# Substitutions in a minibinder against a metagenomic tail protein

The target is a tail protein from metagenomes, possibly a single domain of it.

Target sequence: MPGETDQVKWRGVRPIYGIRGVWPAIDAVRVEAWKSAVGVAIETIYTVPANKKLFIASCFISSRLSANAACYGQVIVTDSGAVVKVYPYIHEYEIAGQMATGMYYMPALEAEAGWLVKVKSSHADLIATGIIHGWLEDA

Starting binder: QPSPAGMLPLEIIRDIQRNNRLPEGLSDRQIREAIDYAAEYLKDHKVAKVILADEKLSDRGRLMALAQVMARQ

The two are predicted to dock like this:
């Protein structure tokens, strides 16, 4: 019993010292969500359910710019009163074309119950699709 | 780490870049001063000018966007 099983048990125990967002909890619910902002627009990608916390592990923007213009696409997280709380990602554009860029987060970014993950496009010729991956845990 | 009331513009920007969040308890003056710092740093950056001119952004949103643009420089 000692030694062999102790090493396996120890390695199976996550060190939880008040740090969340490194590993999903055993009962975490996977989240994959996306939304497009077309032209000068802001759109909601995801609303964090009541009594849950969202952990954002990655955030991407897939975009199309139909004419040369200085502009940007952005993913933000606001509270229910539209106050920006987290800014996962921004990407700048100048030259017409298509691209996808993004970022991974370790530990994951946190968003509280009732907060909104949004994608913004800053220009009439831009389509910005915001894409997040992550999970929900109890708050 | 310095209290939010004592944070200088670059300290605020670096904290945003590290944490993807605005430090709590910043005054409106601190936010505007950090925006001014970022605007000077990015004075030749075309997209930064678009962010500065965007009337739909709050000052908090503007600062967060500029801090991230600075990180990519």
């Amino acid at each position: 019993m000692p030694g062999e099983t102790d090493q396996v048990k120890w390695r199976g125990v996550r060190p939880i010292y008040g740090i969340r967002g490194v590993w999903p909890a055993i009962d975490a619910v996977r989240v994959e969500a996306w939304k497009s902002a077309v032209g000068v627009a802001i759109e909601t990608i995801y609303t964090v359910p009541a009594n849950k916390k969202l952990f954002i592990a990655s955030c991407f923007i897939s975009s199309r710019l139909s004419a040369n213009a200085a502009c940007y696409g952005q993913v933000i997280v606001t509270d229910s009163g539209a106050v920006v709380k987290v800014y996962p990602y921004i990407h700048e554009y100048e030259i017409a074309g298509q691209m996808a860029t993004g970022m991974y987060y370790m530990p994951a970014l946190e968003a509280e119950a009732g907060w909104l993950v949004k994608v913004k496009s800053s220009h009439a010729d831009l389509i910005a699709t915001g894409i997040i991956h992550g999970w929900l845990e109890d708050a | 780490q310095p209290s939010p009331a004592g944070m200088l513009p670059l300290e605020i920007i670096r904290d945003i870049q590290r944490n993807n969040r605005l430090p709590e308890g910043l005054s409106d003056r601190q936010i505007r001063e950090a925006i001014d710092y970022a605007a000077e740093y990015l004075k030749d950056h075309k997209v930064a000018k678009v962010i500065l001119a965007d009337e739909k952004l709050s000052d908090r949103g503007r600062l967060m966007a500029l801090a991230q643009v600075m990180a990519r420089q």

All structures and binding effects here are model predictions, and experiments might show otherwise.

## M64F

The starting binder is the first template. Its Met64, in helix 4, lies against target Val84 and Tyr87. True or false: M64F changes binding very little.

Prediction: False; binding deteriorates. Phe64 keeps Tyr87 but loses Val84. A rigid ring probably follows this target loop less well than flexible methionine.

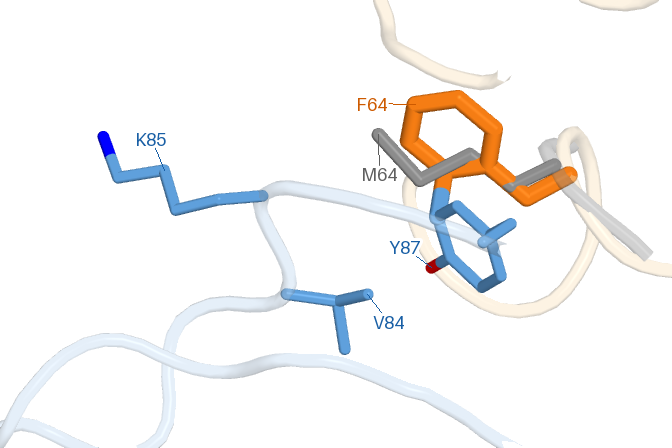
M64F near Val84, Lys85 and Tyr87, with the old side chain gray, the new one orange and target residues blue. These views use one predicted model apiece and draw its polar contacts as dashes; the text counts only contacts that most of the models share.

## V50Q

Binder Val50, in helix 3, touches target Ala70 and Tyr72. Is V50Q deleterious to binding?

Prediction: Yes, deleterious. Gln50 touches only Ala70, and a new salt bridge from binder Lys46 to target Glu94 does not compensate. A polar amide seems less suited than valine to this largely nonpolar patch.

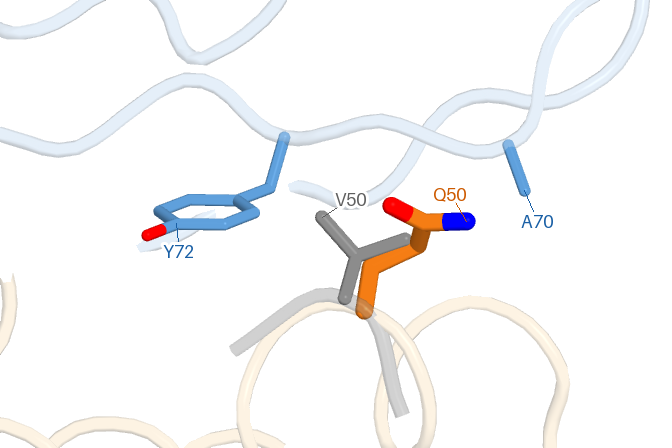
V50Q beside target Ala70 and Tyr72.

## Q68E

Gln68, in the binder's helix 4, rests against target Tyr87 and Ile90. Is Q68E an upgrade?

Prediction: No, more of a sidegrade, so the template stays. Glu68 loses Ile90, but binder Arg72 picks up that contact, which may even things out.

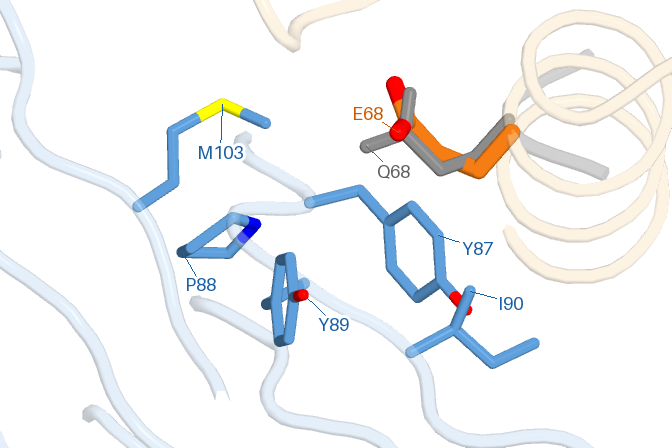
Q68E with target Tyr87, Tyr89 and Ile90.

## I51Q

Binder Ile51, in helix 3, leans on target Tyr72. Does the I51Q mutant bind more tightly than the template?

Prediction: No; binding is much weaker. No reliable bound arrangement emerges, so new contacts cannot be read. The tyrosine ring probably needs a hydrophobic partner here.

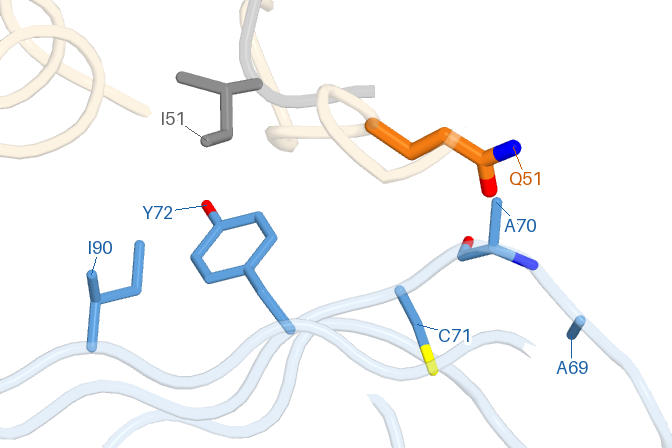
I51Q laid onto the template's pose, near target Tyr72 and Ile90.

## R60Q

Binder Arg60, in helix 4, touches target Val83, hydrogen-bonds to the Val84 backbone and sits near positively charged Lys85. True or false: R60Q makes little difference to binding.

Prediction: False; binding improves, and this mutant becomes the template. Gln60 gives up Val83 but keeps the backbone hydrogen bond. The likely benefit is that a neutral side chain no longer repels Lys85.

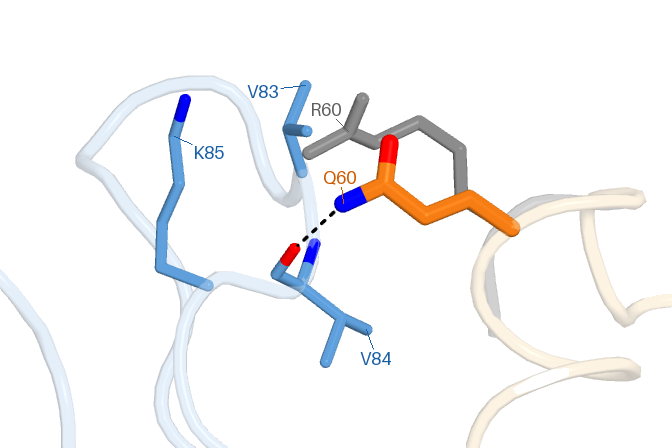
R60Q alongside target Val83, Val84 and Lys85.

## N20D

Asn20, in a binder loop, hydrogen-bonds to the target's Tyr87 backbone through both its backbone and its side chain, and touches Leu109. Does N20D harm binding?

Prediction: Yes, it does. Asp20 gains a salt bridge with target Lys9 but loses the side-chain bond to Tyr87. Unlike asparagine, charged aspartate cannot donate a hydrogen bond, which may be the problem.

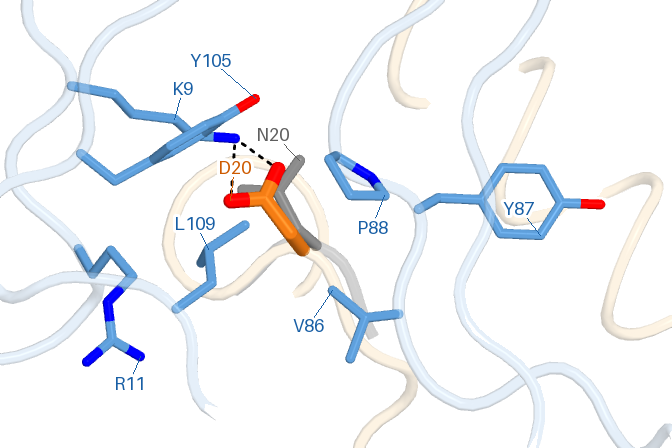
N20D among target Lys9, Tyr87 and Leu109.

## A65F

Binder Ala65, in helix 4, touches target Tyr87. Is A65F an upgrade?

Prediction: No, a major downgrade. Phe65 reaches target Gln74, Ile76, Tyr89 and Ile90 as well, but binder Asn20 loses its hydrogen bonds to Tyr87 and its contact with Leu109. The bulky ring appears to shift the binder out of position.

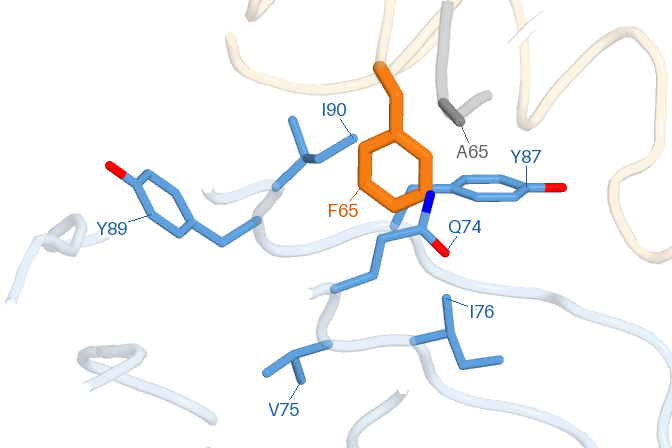
A65F with target Gln74, Ile76, Tyr87, Tyr89 and Ile90.

## D54M

Asp54, in a binder loop, hydrogen-bonds to target Tyr72 and forms a salt bridge with Lys120. Does the D54M mutant bind more tightly than the template?

Prediction: No; binding is weaker. Met54 still touches Tyr72, but both polar interactions disappear, and nonpolar contact apparently cannot replace them.

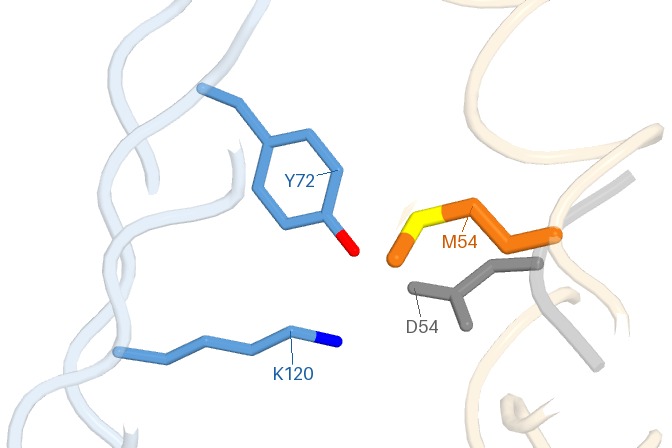
D54M near target Tyr72 and Lys120.

## I51H

The template's Ile51 lies against target Tyr72. True or false: I51H leaves binding much as it is.

Prediction: False; binding deteriorates sharply. As with glutamine, the complex cannot be modelled with confidence. Both replacements are polar, which suggests that isoleucine's greasy surface is what matters.

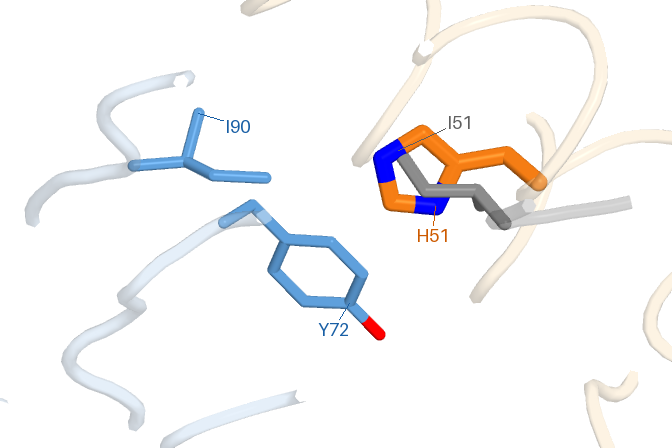
I51H near target Tyr72 and Ile90.

## V47I

Binder Val47, in helix 3, nestles among target Ala70, Cys71, Tyr72 and Glu92. Is V47I deleterious?

Prediction: Yes, severely so. Ile47 keeps the other neighbors but loses Tyr72. The site may be too snug for even one more carbon.

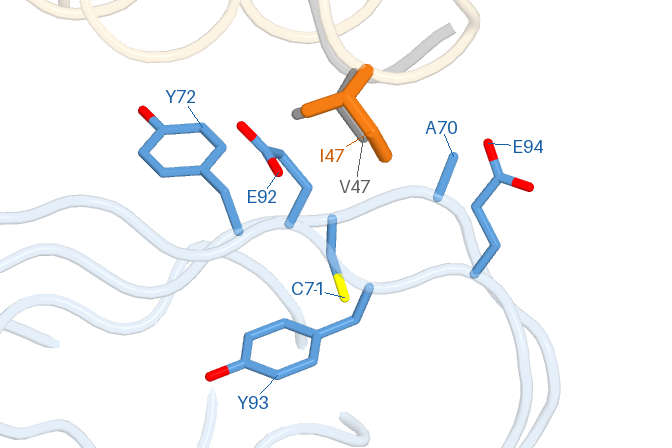
V47I among target Ala70, Cys71, Tyr72 and Glu92.

## A65I

The template's Ala65 makes contact with target Tyr87. Is A65I an upgrade?

Prediction: No, a downgrade, though a milder one than phenylalanine. Ile65 adds contacts with target Tyr72 and Gln74. Both larger residues touch more and fare worse, so space here is probably limited.

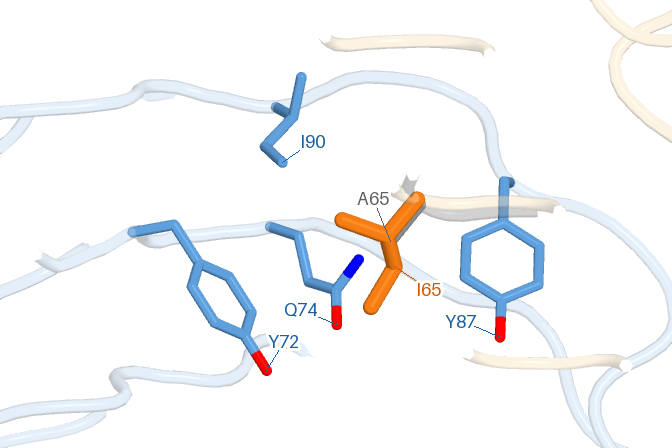
A65I with target Tyr72, Gln74 and Tyr87.

## D54L

Binder Asp54 has polar partners in target Tyr72 and Lys120. Does the D54L mutant hold the target more tightly than the template?

Prediction: No; binding is far weaker, and the binder finds no dependable placement. Like methionine, leucine cannot supply aspartate's polar interactions. Its branched shape might add to the cost, but there are no contacts to confirm this.

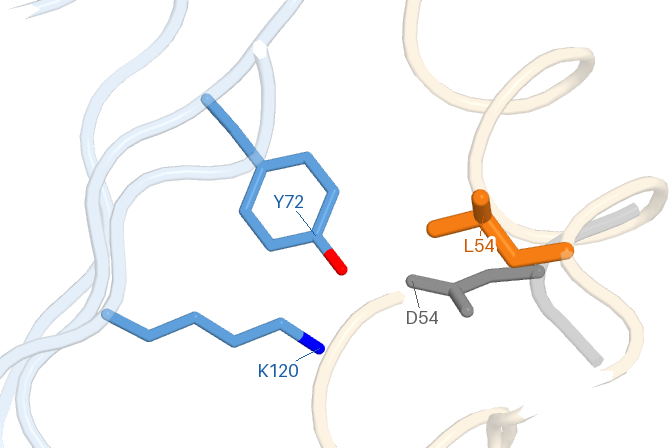
D54L near target Tyr72 and Lys120.

## G61D

Binder Gly61, in helix 4, has no consistent contact with the target. True or false: G61D changes binding very little.

Prediction: False; binding improves greatly, and the template now carries R60Q+G61D. Asp61 hydrogen-bonds to target Tyr87, as does binder Gln60, while binder Arg72 regains a salt bridge with target Glu92. Securing the tyrosine probably accounts for much of the gain, and replacing glycine may also steady the helix.

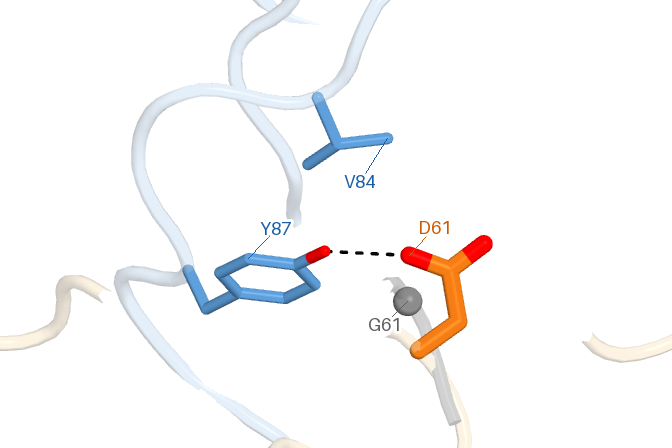
G61D beside target Val84 and Tyr87.

## V47N

The template's Val47 touches target Ala70, Cys71, Tyr72 and Glu92. Is V47N deleterious to binding?

Prediction: Yes, deleterious. Asn47 retains only Glu92, and several helix 4 contacts also slip. This site seems to need both valine's size and its nonpolar character, though the contacts do not explain why isoleucine costs more than asparagine.

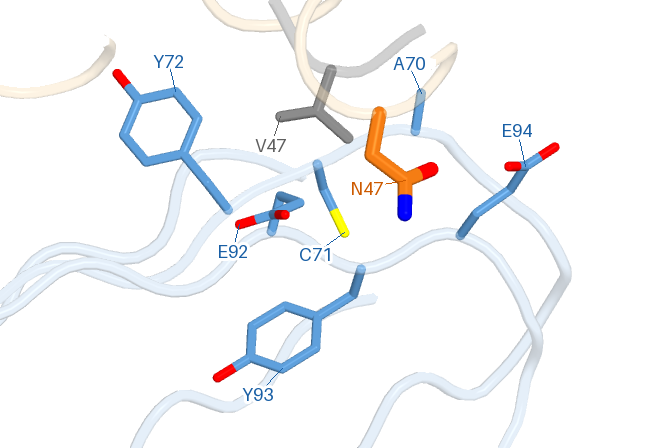
V47N among target Ala70, Cys71, Tyr72 and Glu92.

## R72Y

Binder Arg72, in helix 4, touches target Ile90 and His91, hydrogen-bonds to the Ile90 backbone and forms a salt bridge with Glu92. Is R72Y an upgrade?

Prediction: No, a downgrade. The new tyrosine keeps the Ile90 interactions and reaches target Tyr89, but loses His91 and the salt bridge. Binder His45 gains a hydrogen bond to Glu92, apparently a poor substitute for arginine's charge.

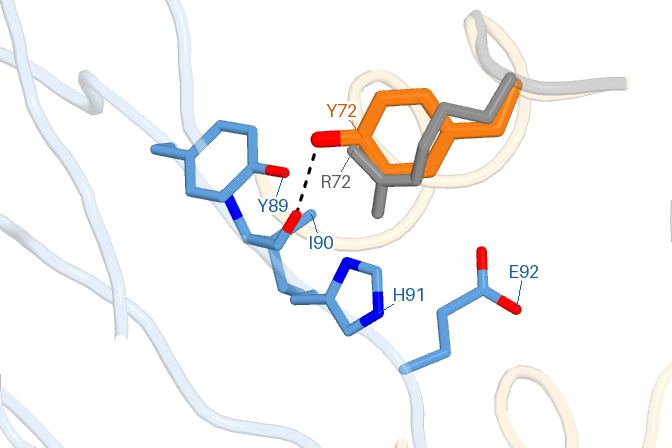
R72Y along target Tyr89, Ile90, His91 and Glu92.

## N20H

In the current template, Asn20 hydrogen-bonds to the backbones of target Tyr87 and Pro88 and touches Leu109. Does the N20H mutant bind more tightly?

Prediction: Yes, it binds more tightly and becomes the template. His20 preserves those interactions and also reaches target Met103 and Tyr105. Its ring can donate a hydrogen bond, as asparagine does, while probably covering the nonpolar patch better.

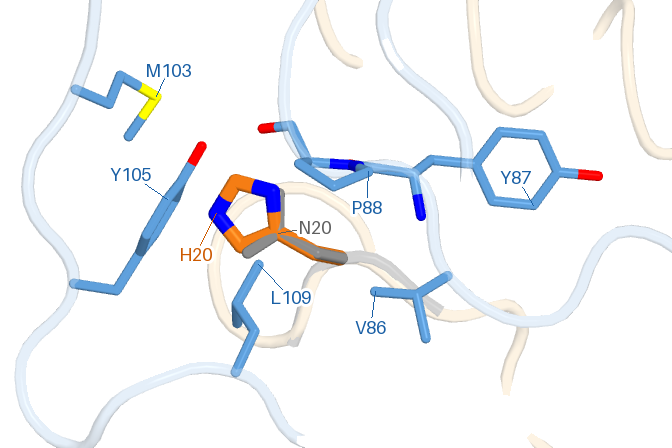
N20H with target Tyr87, Pro88, Met103, Tyr105 and Leu109.

## H20G

Binder His20 bonds to the target's Tyr87 and Pro88 backbones and lies against Met103, Tyr105 and Leu109. True or false: H20G has little effect on binding.

Prediction: False; binding deteriorates sharply, and histidine stays. Gly20 keeps only the backbone-to-backbone bond with Tyr87. The side chain thus appears to do much of the work, and glycine may loosen the loop too.

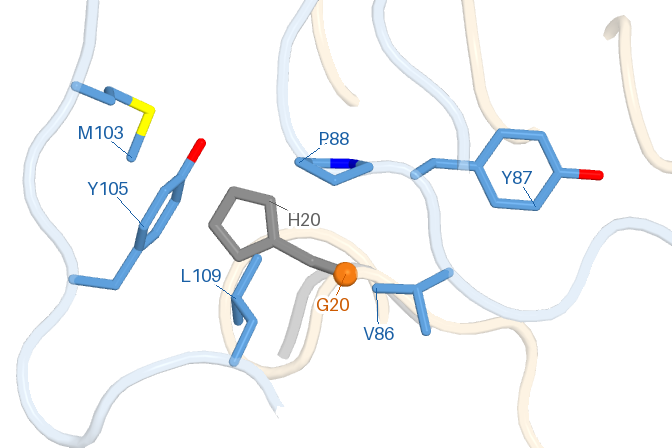
H20G with target Tyr87, Pro88, Met103, Tyr105 and Leu109.

## What does this target want from a binder?

The best design is N20H+R60Q+G61D. It is predicted to bind far better than the starting binder, with a confidently modelled interface.

Final binder: QPSPAGMLPLEIIRDIQRNHRLPEGLSDRQIREAIDYAAEYLKDHKVAKVILADEKLSDQDRLMALAQVMARQ

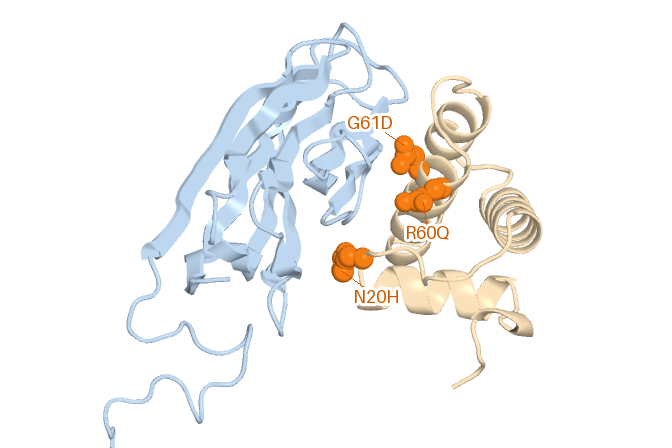
The final complex, with the target pale blue, the binder pale orange and side chains that differ from the start as orange spheres.

Around the target's Val84 to Pro88 loop, the predictions favor well-placed hydrogen bonds. Binder position 20 does best with histidine, which bonds to the backbone and covers target Met103, Tyr105 and Leu109. Helix 4 benefits from neutral glutamine at 60 and from aspartate at 61, both bonding to target Tyr87. It also prefers flexible methionine at 64 and small alanine at 65, while 68 accepts glutamine or glutamate.

Around target Ala70 to Tyr72, the predictions favor the closely fitting hydrophobic residues of binder helix 3: Val47, Val50 and Ile51. Binder Arg72 supplies a positive charge for target Glu92. Binder Asp54 is also worth keeping, since both nonpolar replacements fare worse, although it is not among the final model's contacts.

The predictions argue against polar residues at those helix 3 positions, extra bulk at 47 or 65, aspartate or glycine at 20, and a positive charge at 60 beside target Lys85. Added contacts seem to help only when the existing fit survives them.